Reading a minibinder interface on a Fusarium alpha-glucuronidase domain protein

The starting design is an 83-residue helical minibinder that lies against its target mainly through helix 3, with support from helix 1. The target is an alpha glucuronidase N-terminal domain-containing protein from Fusarium, possibly just one domain of it. All structures and binding effects here are computed, and none is measured.

Target: MLFRTAVVSSLALYGLAVAETGIDGWLRYKKLPYKAADNFKHPKSIITLNATKSSPVYTAGTELQDAFAGIFGEQVPRRFKGCDHQNSIIVGTLDAYHDACGKAQIPAVIEEDGFWLSTKGGSVKIVGHNERGALYGAFEYSSMLSQGNFSDISYVSNPTNAIRWTNE

Starting design: MSRRRRIRFILPARIVIRLIIRFRRLMRRGADSEEIEEVLREMRYFLDEMKKLAGGDFDAQHLLIQLKYIFYELKHPFEERKR

Structure prediction before any mutation:
């Protein structure tokens, strides 16, 4: 399985970072036309299921809040339990999600540190095999938002054994 | 984002990238855990500086999010190694 956005961005940064001109070119890049963002429904809340302070799921919630504040100027409130499919982001482990929301229709097995990311069904679901998986899913979703990508998706992403930046 | 603020944003971003490179070199060499922890603390510090400067700039937020993602993924193998 491929690490998409983070691996590509890391390789681009390293490939160009020797000269450091890649960062300068990137920073001069004009914003994508934001026409699609006008149709994006901002979430009412971020629900971090069973999160405790300093846990990866708690961190995921904080990072999602930071992303919405930075990208959209939006303060999205945090909740720590419940299941709401009416314009919320739900973050947690598979077990926590099943406890809160019931059995999910997930298209593949989620492996350790993997996640299911879905924008379908009125809510954003970021469900990890374990808490780190949920955190990685939260970063993947934040990365999509920062690229102006509001596609309607549902998929499982699992790490590969050949993750370049963890194996270098 | 203003030109001045963008120029100020570039500095911590470059430092984070150099710290990522140093982190990977230290991990390859099996460097002392305390030396690696110092690099992680420096990365966190300069990521926080980037956050202060990014504002509502779409491209600055994207770079910040990517570097934060890398930061958390790099931490995991190091923390497992310490155990």
């Amino acid at each position: 399985m491929l690490f998409r956005t983070a691996v590509v961005s890391s390789l681009a940064l390293y490939g160009l970072a020797v000269a450091e001109t890649g960062i300068d070119g990137w920073l001069r890049y004009k914003k994508l036309p934001y026409k699609a963002a006008d149709n994006f429904k901002h979430p009412k809340s971020i629900i971090t299921l069973n999160a405790t302070k300093s846990s990866p799921v708690y961190t995921a919630g904080t990072e999602l809040q930071d992303a919405f504040a930075g990208i959209f100027g939006e303060q999205v409130p945090r909740r720590f339990k419940g299941c709401d499919h009416q314009n919320s982001i739900i973050v947690g482990t598979l077990d926590a999600y099943h406890d809160a929301c019931g059995k999910a229709q997930i298209p593949a097995v989620i492996e350790e540190d993997g996640f299911w990311l879905s924008t379908k069904g009125g809510s954003v679901k970021i469900v990890g095999h374990n808490e780190r998986g949920a955190l990685y899913g939260a970063f993947e979703y934040s990365s999509m938002l920062s690229q102006g990508n509001f596609s309607d998706i549902s998929y499982v992403s699992n790490p590969t054994n050949a993750i370049r930046w963890t194996n270098e | 984002m203003s030109r001045r603020r963008r120029i100020r944003f570039i500095l911590p971003a470059r430092i984070v990238i150099r710290l990522i490179i140093r982190f990977r070199r230290l991990m390859r060499r099996g460097a002392d855990s305390e030396e690696i922890e110092e690099v992680l603390r420096e990365m966190r510090y300069f990521l926080d500086e980037m956050k202060k400067l990014a504002g509502g700039d779409f491209d600055a937020q994207h770079l910040l999010i990517q570097l934060k993602y890398i930061f958390y993924e790099l931490k995991h193998p190091f923390e497992e190694r310490k155990r």

Binder helix 3 runs across a largely helical surface that includes target Arg132, Tyr136, Phe139 and Ser146. Helix 1 rests on target Ile23 and Leu27, while helix 2 reaches target Asp66. Each step changes a binder residue in the current lead, the best design so far.

1. Lys51, in helix 2, forms a salt bridge with target Asp66. What does Lys51→Val do? The variant is inferior by the score, so the starting design stays. Valine makes no lasting target contact, and the likely cost is the charge pair, which a short, neutral side chain cannot form.

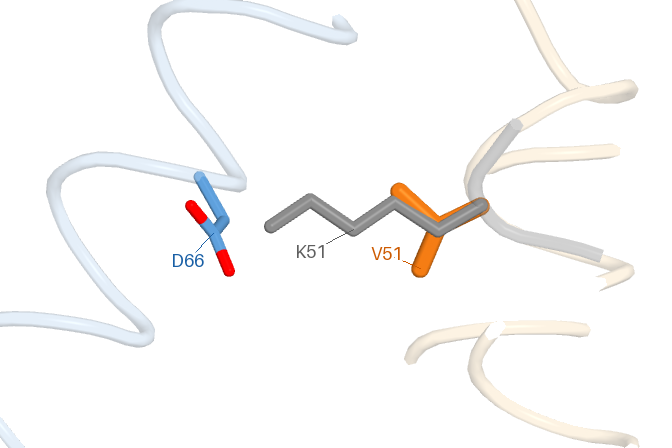
Lys51→Val beside target Asp66, with the old side chain gray, the new one orange and target residues blue. Each close-up shows one of several predicted models, with close polar atoms joined by dashes; the discussion ignores those that don't recur across predictions.

2. Leu74, in helix 3, rests against target Trp165. How does Leu74→Ser fare? It is expected to reduce affinity greatly and is dropped. No reliable bound arrangement emerges, so its contacts are unknown. Small, polar serine may remove hydrophobic packing that steadies the interface or the helix itself.

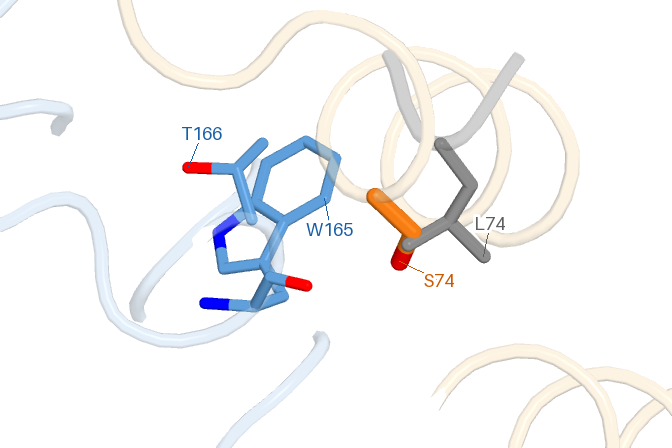
Leu74→Ser with target Trp165 and Thr166.

3. Gly56, in a loop, only grazes target Gly70. What follows from Gly56→Arg? The change is expected to enhance affinity and enters the current lead. Arginine hydrogen-bonds to the backbone of target Gly70 and Phe72 and lies against Phe72 and Gly73, although binder Arg24 stops packing against target Trp165. Its long reach and hydrogen-bond donors probably suit the exposed carbonyls where this target helix ends.

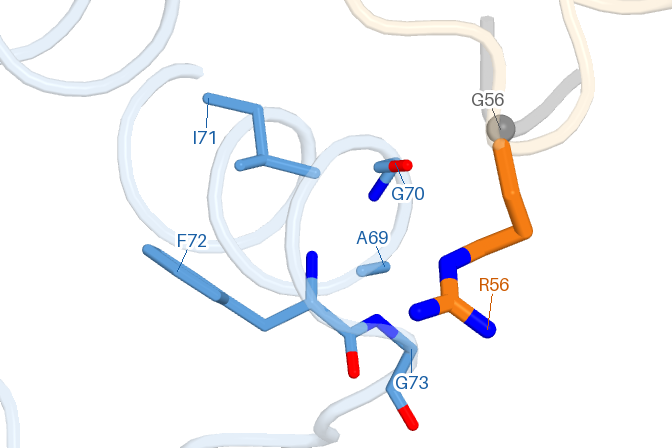
Gly56→Arg with target Ala69, Gly70, Ile71, Phe72 and Gly73.

4. Phe9, in helix 1, has no consistent target contact. Does Phe9→Tyr make a difference? The score is about level, and the change is not kept. Tyrosine brushes target Leu27, the binder shifts, and its Arg24 regains target Trp165. The added hydroxyl apparently finds no useful partner.

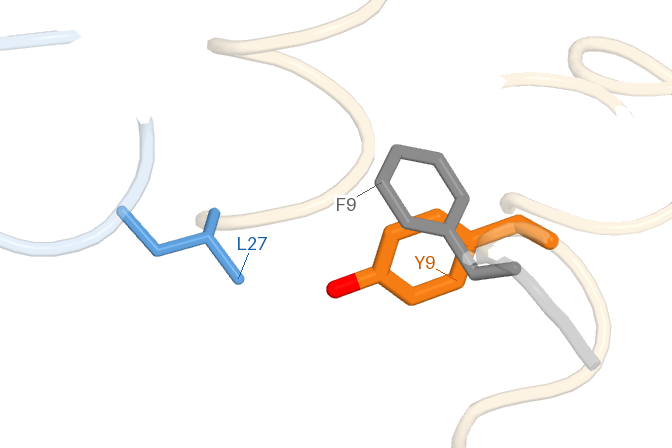
Phe9→Tyr near target Leu27.

5. His76, in helix 3, touches target Arg132 and hydrogen-bonds to it. How does His76→Phe compare? This design is superior by the score and becomes the current lead. The binder repositions, and phenylalanine meets target Pro56, Arg132, Leu135 and Tyr136. Wider nonpolar packing seems to outweigh the lost hydrogen bond.

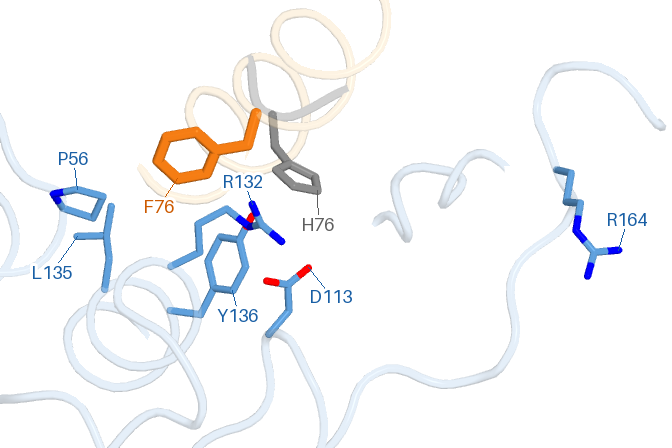
His76→Phe among target Pro56, Arg132, Leu135 and Tyr136.

6. Phe76 now sits against target Pro56, Arg132, Leu135 and Tyr136. What happens with Phe76→Ile? Predicted affinity falls sharply, so phenylalanine stays. The variant has no dependable placement on the target. Since histidine and phenylalanine both fit, the site probably prefers a flat ring to a β-branched side chain, and hydrophobicity alone is not enough.

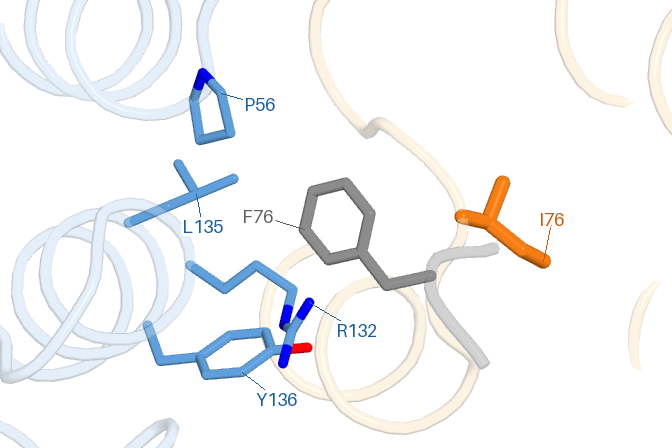
Phe76→Ile with target Pro56, Arg132, Leu135 and Tyr136.

7. Arg28, in helix 1, began against target Glu168 but has no steady partner in the current lead. What is the effect of Arg28→Ala? Expected affinity is essentially unchanged, and arginine remains. Alanine also stays clear of the target, while binder Arg18 gains packing with target Glu20. Position 28 appears to contribute little here.

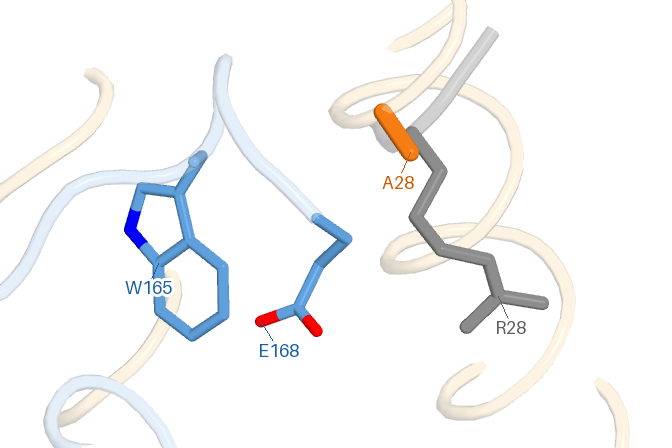
Arg28→Ala near target Trp165 and Glu168.

8. Tyr69, in helix 3, lies against target Tyr136 and Phe139. Where does Tyr69→His rank? It is superior by the score and is carried forward. Histidine keeps both partners. Elsewhere, binder Ile17, Tyr72 and Pro77 gain target Ile23, Glu63 and Arg132, respectively, while binder Phe76 loses target Tyr136. The smaller ring may let its neighbors settle closer, though its own contacts do not explain the gain.

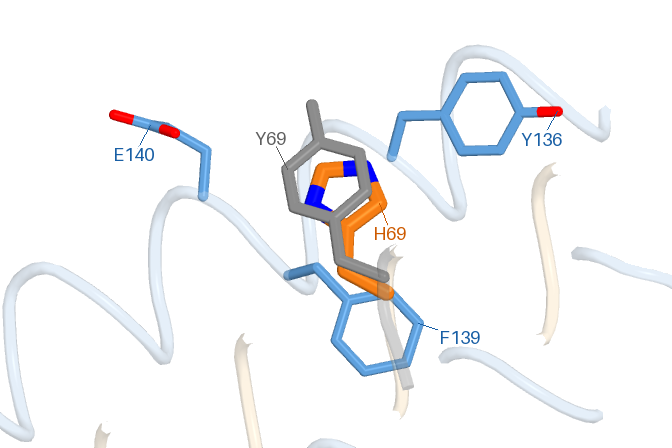
Tyr69→His with target Tyr136, Phe139 and Glu140.

9. His62, in helix 3, hydrogen-bonds to target Ser146 and touches both it and Gln147. What comes of His62→Phe? The two designs score much alike, so histidine stays. Phenylalanine retains only target Gln147. Binder Gln66 gains a hydrogen bond to target Ser143, and binder Ile17 loses target Ile23. The new bond may offset the one removed.

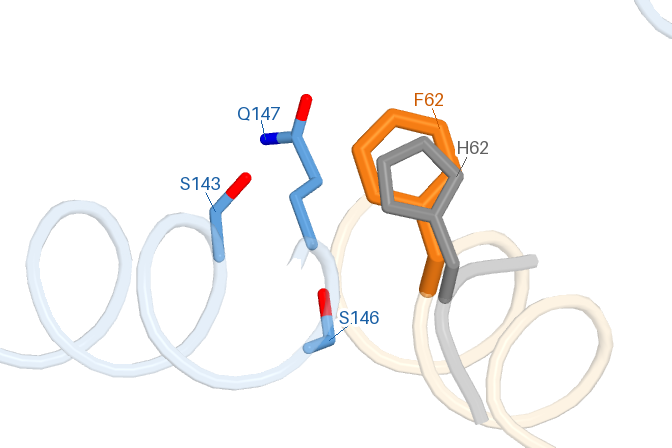
His62→Phe with target Ser143, Ser146 and Gln147.

10. Arg6, in helix 1, started against target Leu27 but no longer makes a stable contact. How does Arg6→Trp perform? Predicted affinity hardly moves, and the current lead stands. Tryptophan finds no regular partner either, and binder His69 loses target Tyr136. A large ring presumably offers little without a surface to lie on.

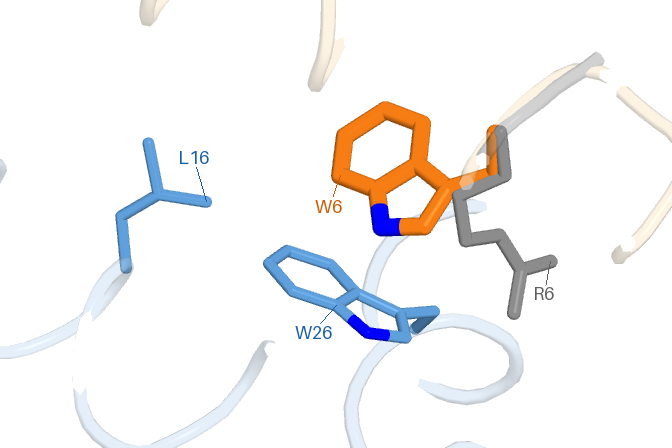
Arg6→Trp with target Leu16 and Trp26.

11. Arg81, toward the end of helix 3, has no persistent target contact. What does Arg81→Phe bring? The result is a near tie by the score, and the change is set aside. Phenylalanine just skims target Arg4, probably too lightly to matter.

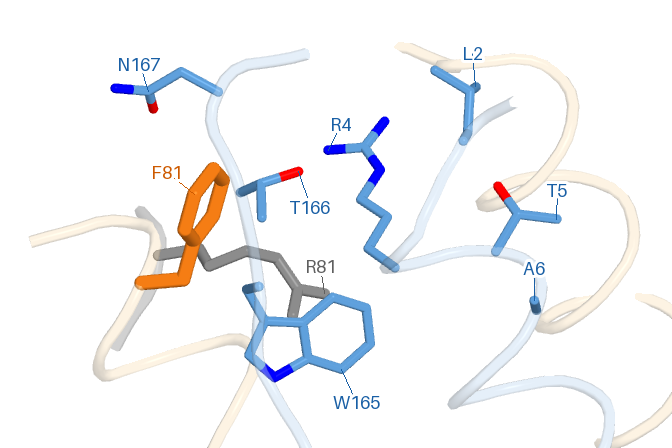
Arg81→Phe near target Leu2, Arg4, Thr5 and Trp165.

12. Asp57, in the loop before helix 3, lacks a steady target partner. Does Asp57→Tyr alter the prediction? Expected affinity stays about the same, so aspartate is retained. Tyrosine reaches target Tyr29, Lys30 and Lys31, and helix 1 gains contacts with target Glu20, Asp24 and Tyr29. However, binder Ile17 loses target Ile23 and binder Phe58 loses target Ile71. The gains and losses may cancel.

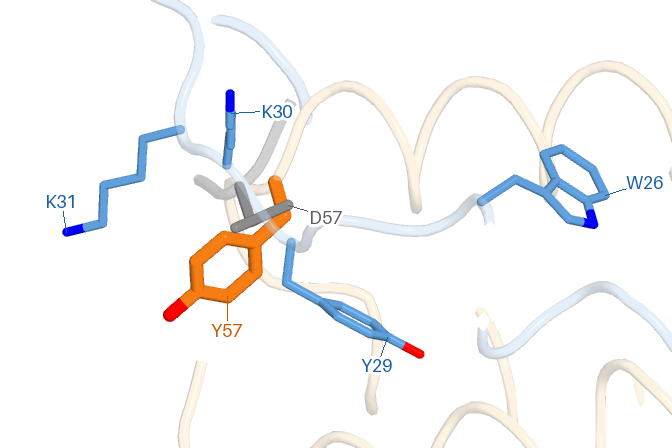
Asp57→Tyr with target Trp26, Tyr29, Lys30 and Lys31.

13. Arg81 still has no regular hold on the target. What about Arg81→Asn? By the score there is little to choose between them, and arginine stays. Asparagine also lacks a partner, though the binder shifts and its Gln66 hydrogen-bonds to target Ser143. The positive charge at 81 seems dispensable.

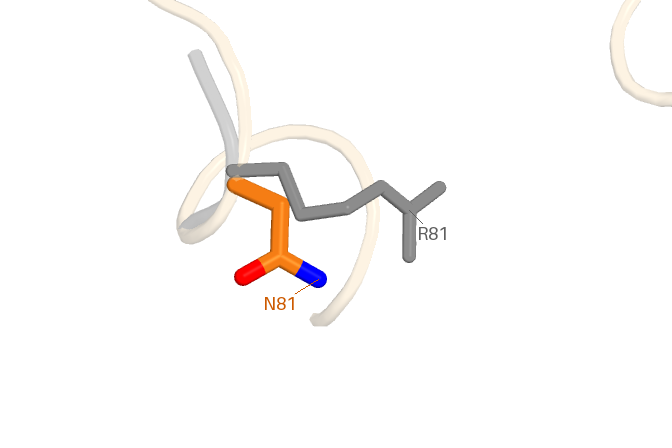
Arg81→Asn, with no target residue close enough to show.

14. At the same unengaged helix 3 position, how does Arg81→Leu do? No clear shift in affinity is predicted, and the current lead holds. Leucine makes no lasting contact, while binder Ile17 picks up target Ala19. There appears to be no hydrophobic pocket for leucine to use.

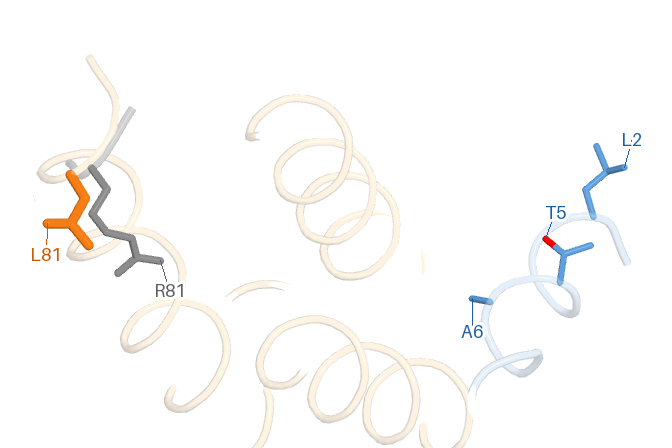
Arg81→Leu near target Leu2, Thr5 and Ala6.

15. Asp59, early in helix 3, rests on target Trp26. What results from Asp59→Glu? The score is comparable, and the change is not adopted. The longer side chain keeps that packing and adds a hydrogen bond to target Trp26. Binder Arg14 forms a salt bridge with target Asp24, binder Ile17 and Ile70 gain target Ala19 and Ala12, and binder His69 loses target Tyr136. The contacts leave it unclear why these additions bring no benefit.

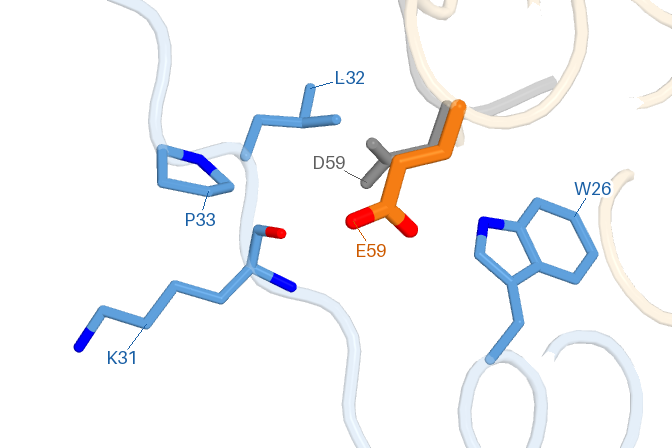
Asp59→Glu with target Trp26, Lys31, Leu32 and Pro33.

16. Arg81 remains without a steady target partner in helix 3. How does Arg81→Tyr compare? Modelled affinity is similar, so arginine is kept. Tyrosine makes no consistent contact, and binder His69 loses target Tyr136. With aromatic, aliphatic and polar replacements all neutral, this position probably lies outside the working interface.

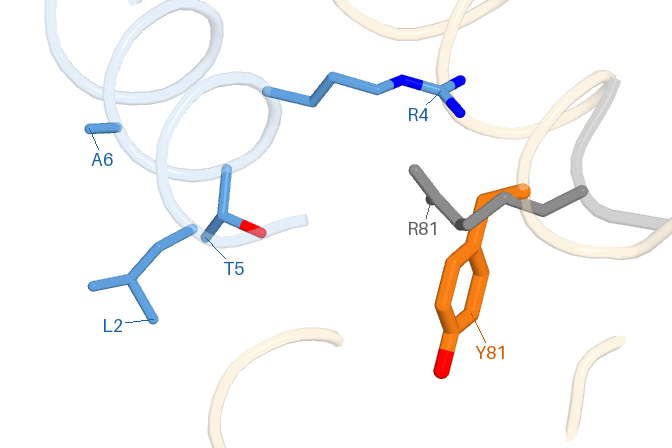
Arg81→Tyr near target Leu2, Arg4, Thr5 and Ala6.

17. Asp59 in helix 3 still leans on target Trp26. What does Asp59→Val do? It scores roughly even with the current lead and is left out. Valine keeps the contact with target Trp26, the binder moves, and its Ile17 loses target Ile23. Aspartate, glutamate and valine all perform alike, suggesting that charge matters little here.

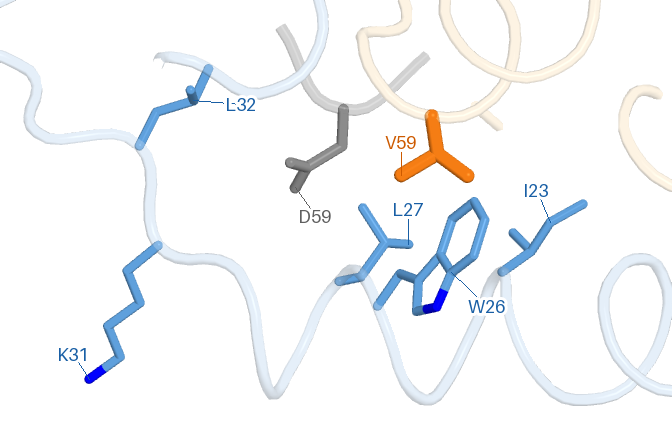
Asp59→Val with target Ile23, Trp26, Leu27 and Lys31.

The best design overall is the one from step 8, carrying Gly56→Arg + His76→Phe + Tyr69→His. It is far superior to the start by the score, and its interface is predicted with confidence.

Final design: MSRRRRIRFILPARIVIRLIIRFRRLMRRGADSEEIEEVLREMRYFLDEMKKLAGRDFDAQHLLIQLKHIFYELKFPFEERKR

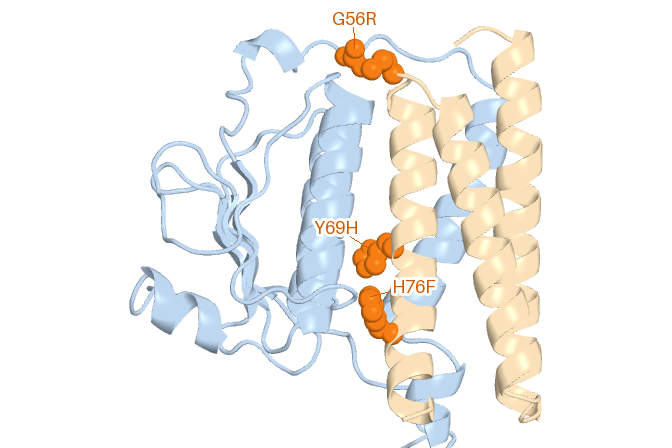
The final complex, with the target pale blue, the binder pale orange and side chains that differ from the start as orange spheres.

The predictions favor a binder whose helix 3 carries the interface. Position 76 does best with a flat, nonpolar ring against target Pro56, Arg132 and Leu135. At 69, histidine is preferred to tyrosine beside target Tyr136 and Phe139. Loop position 56 benefits from a long hydrogen-bond donor reaching the backbone of target Gly70 to Phe72, and position 51 from a positive charge facing target Asp66. Leucine is favored over serine at 74, although it is not among the final design's direct contacts.

Other modelled contacts go untested individually. Binder Lys68 pairs with target Glu63 and Asp66, binder Glu80 pairs with target Arg132, and binder Tyr72 lies against target Leu135 and Phe139. The isoleucines of helix 1 cover target Leu16, Ile23 and Leu27.

The replacements tried at binder positions 6, 9, 28, 57, 59, 62 and 81 make little predicted difference, even when they add contacts. The changes the predictions disfavor are valine at 51 and, much more strongly, serine at 74 and isoleucine at 76.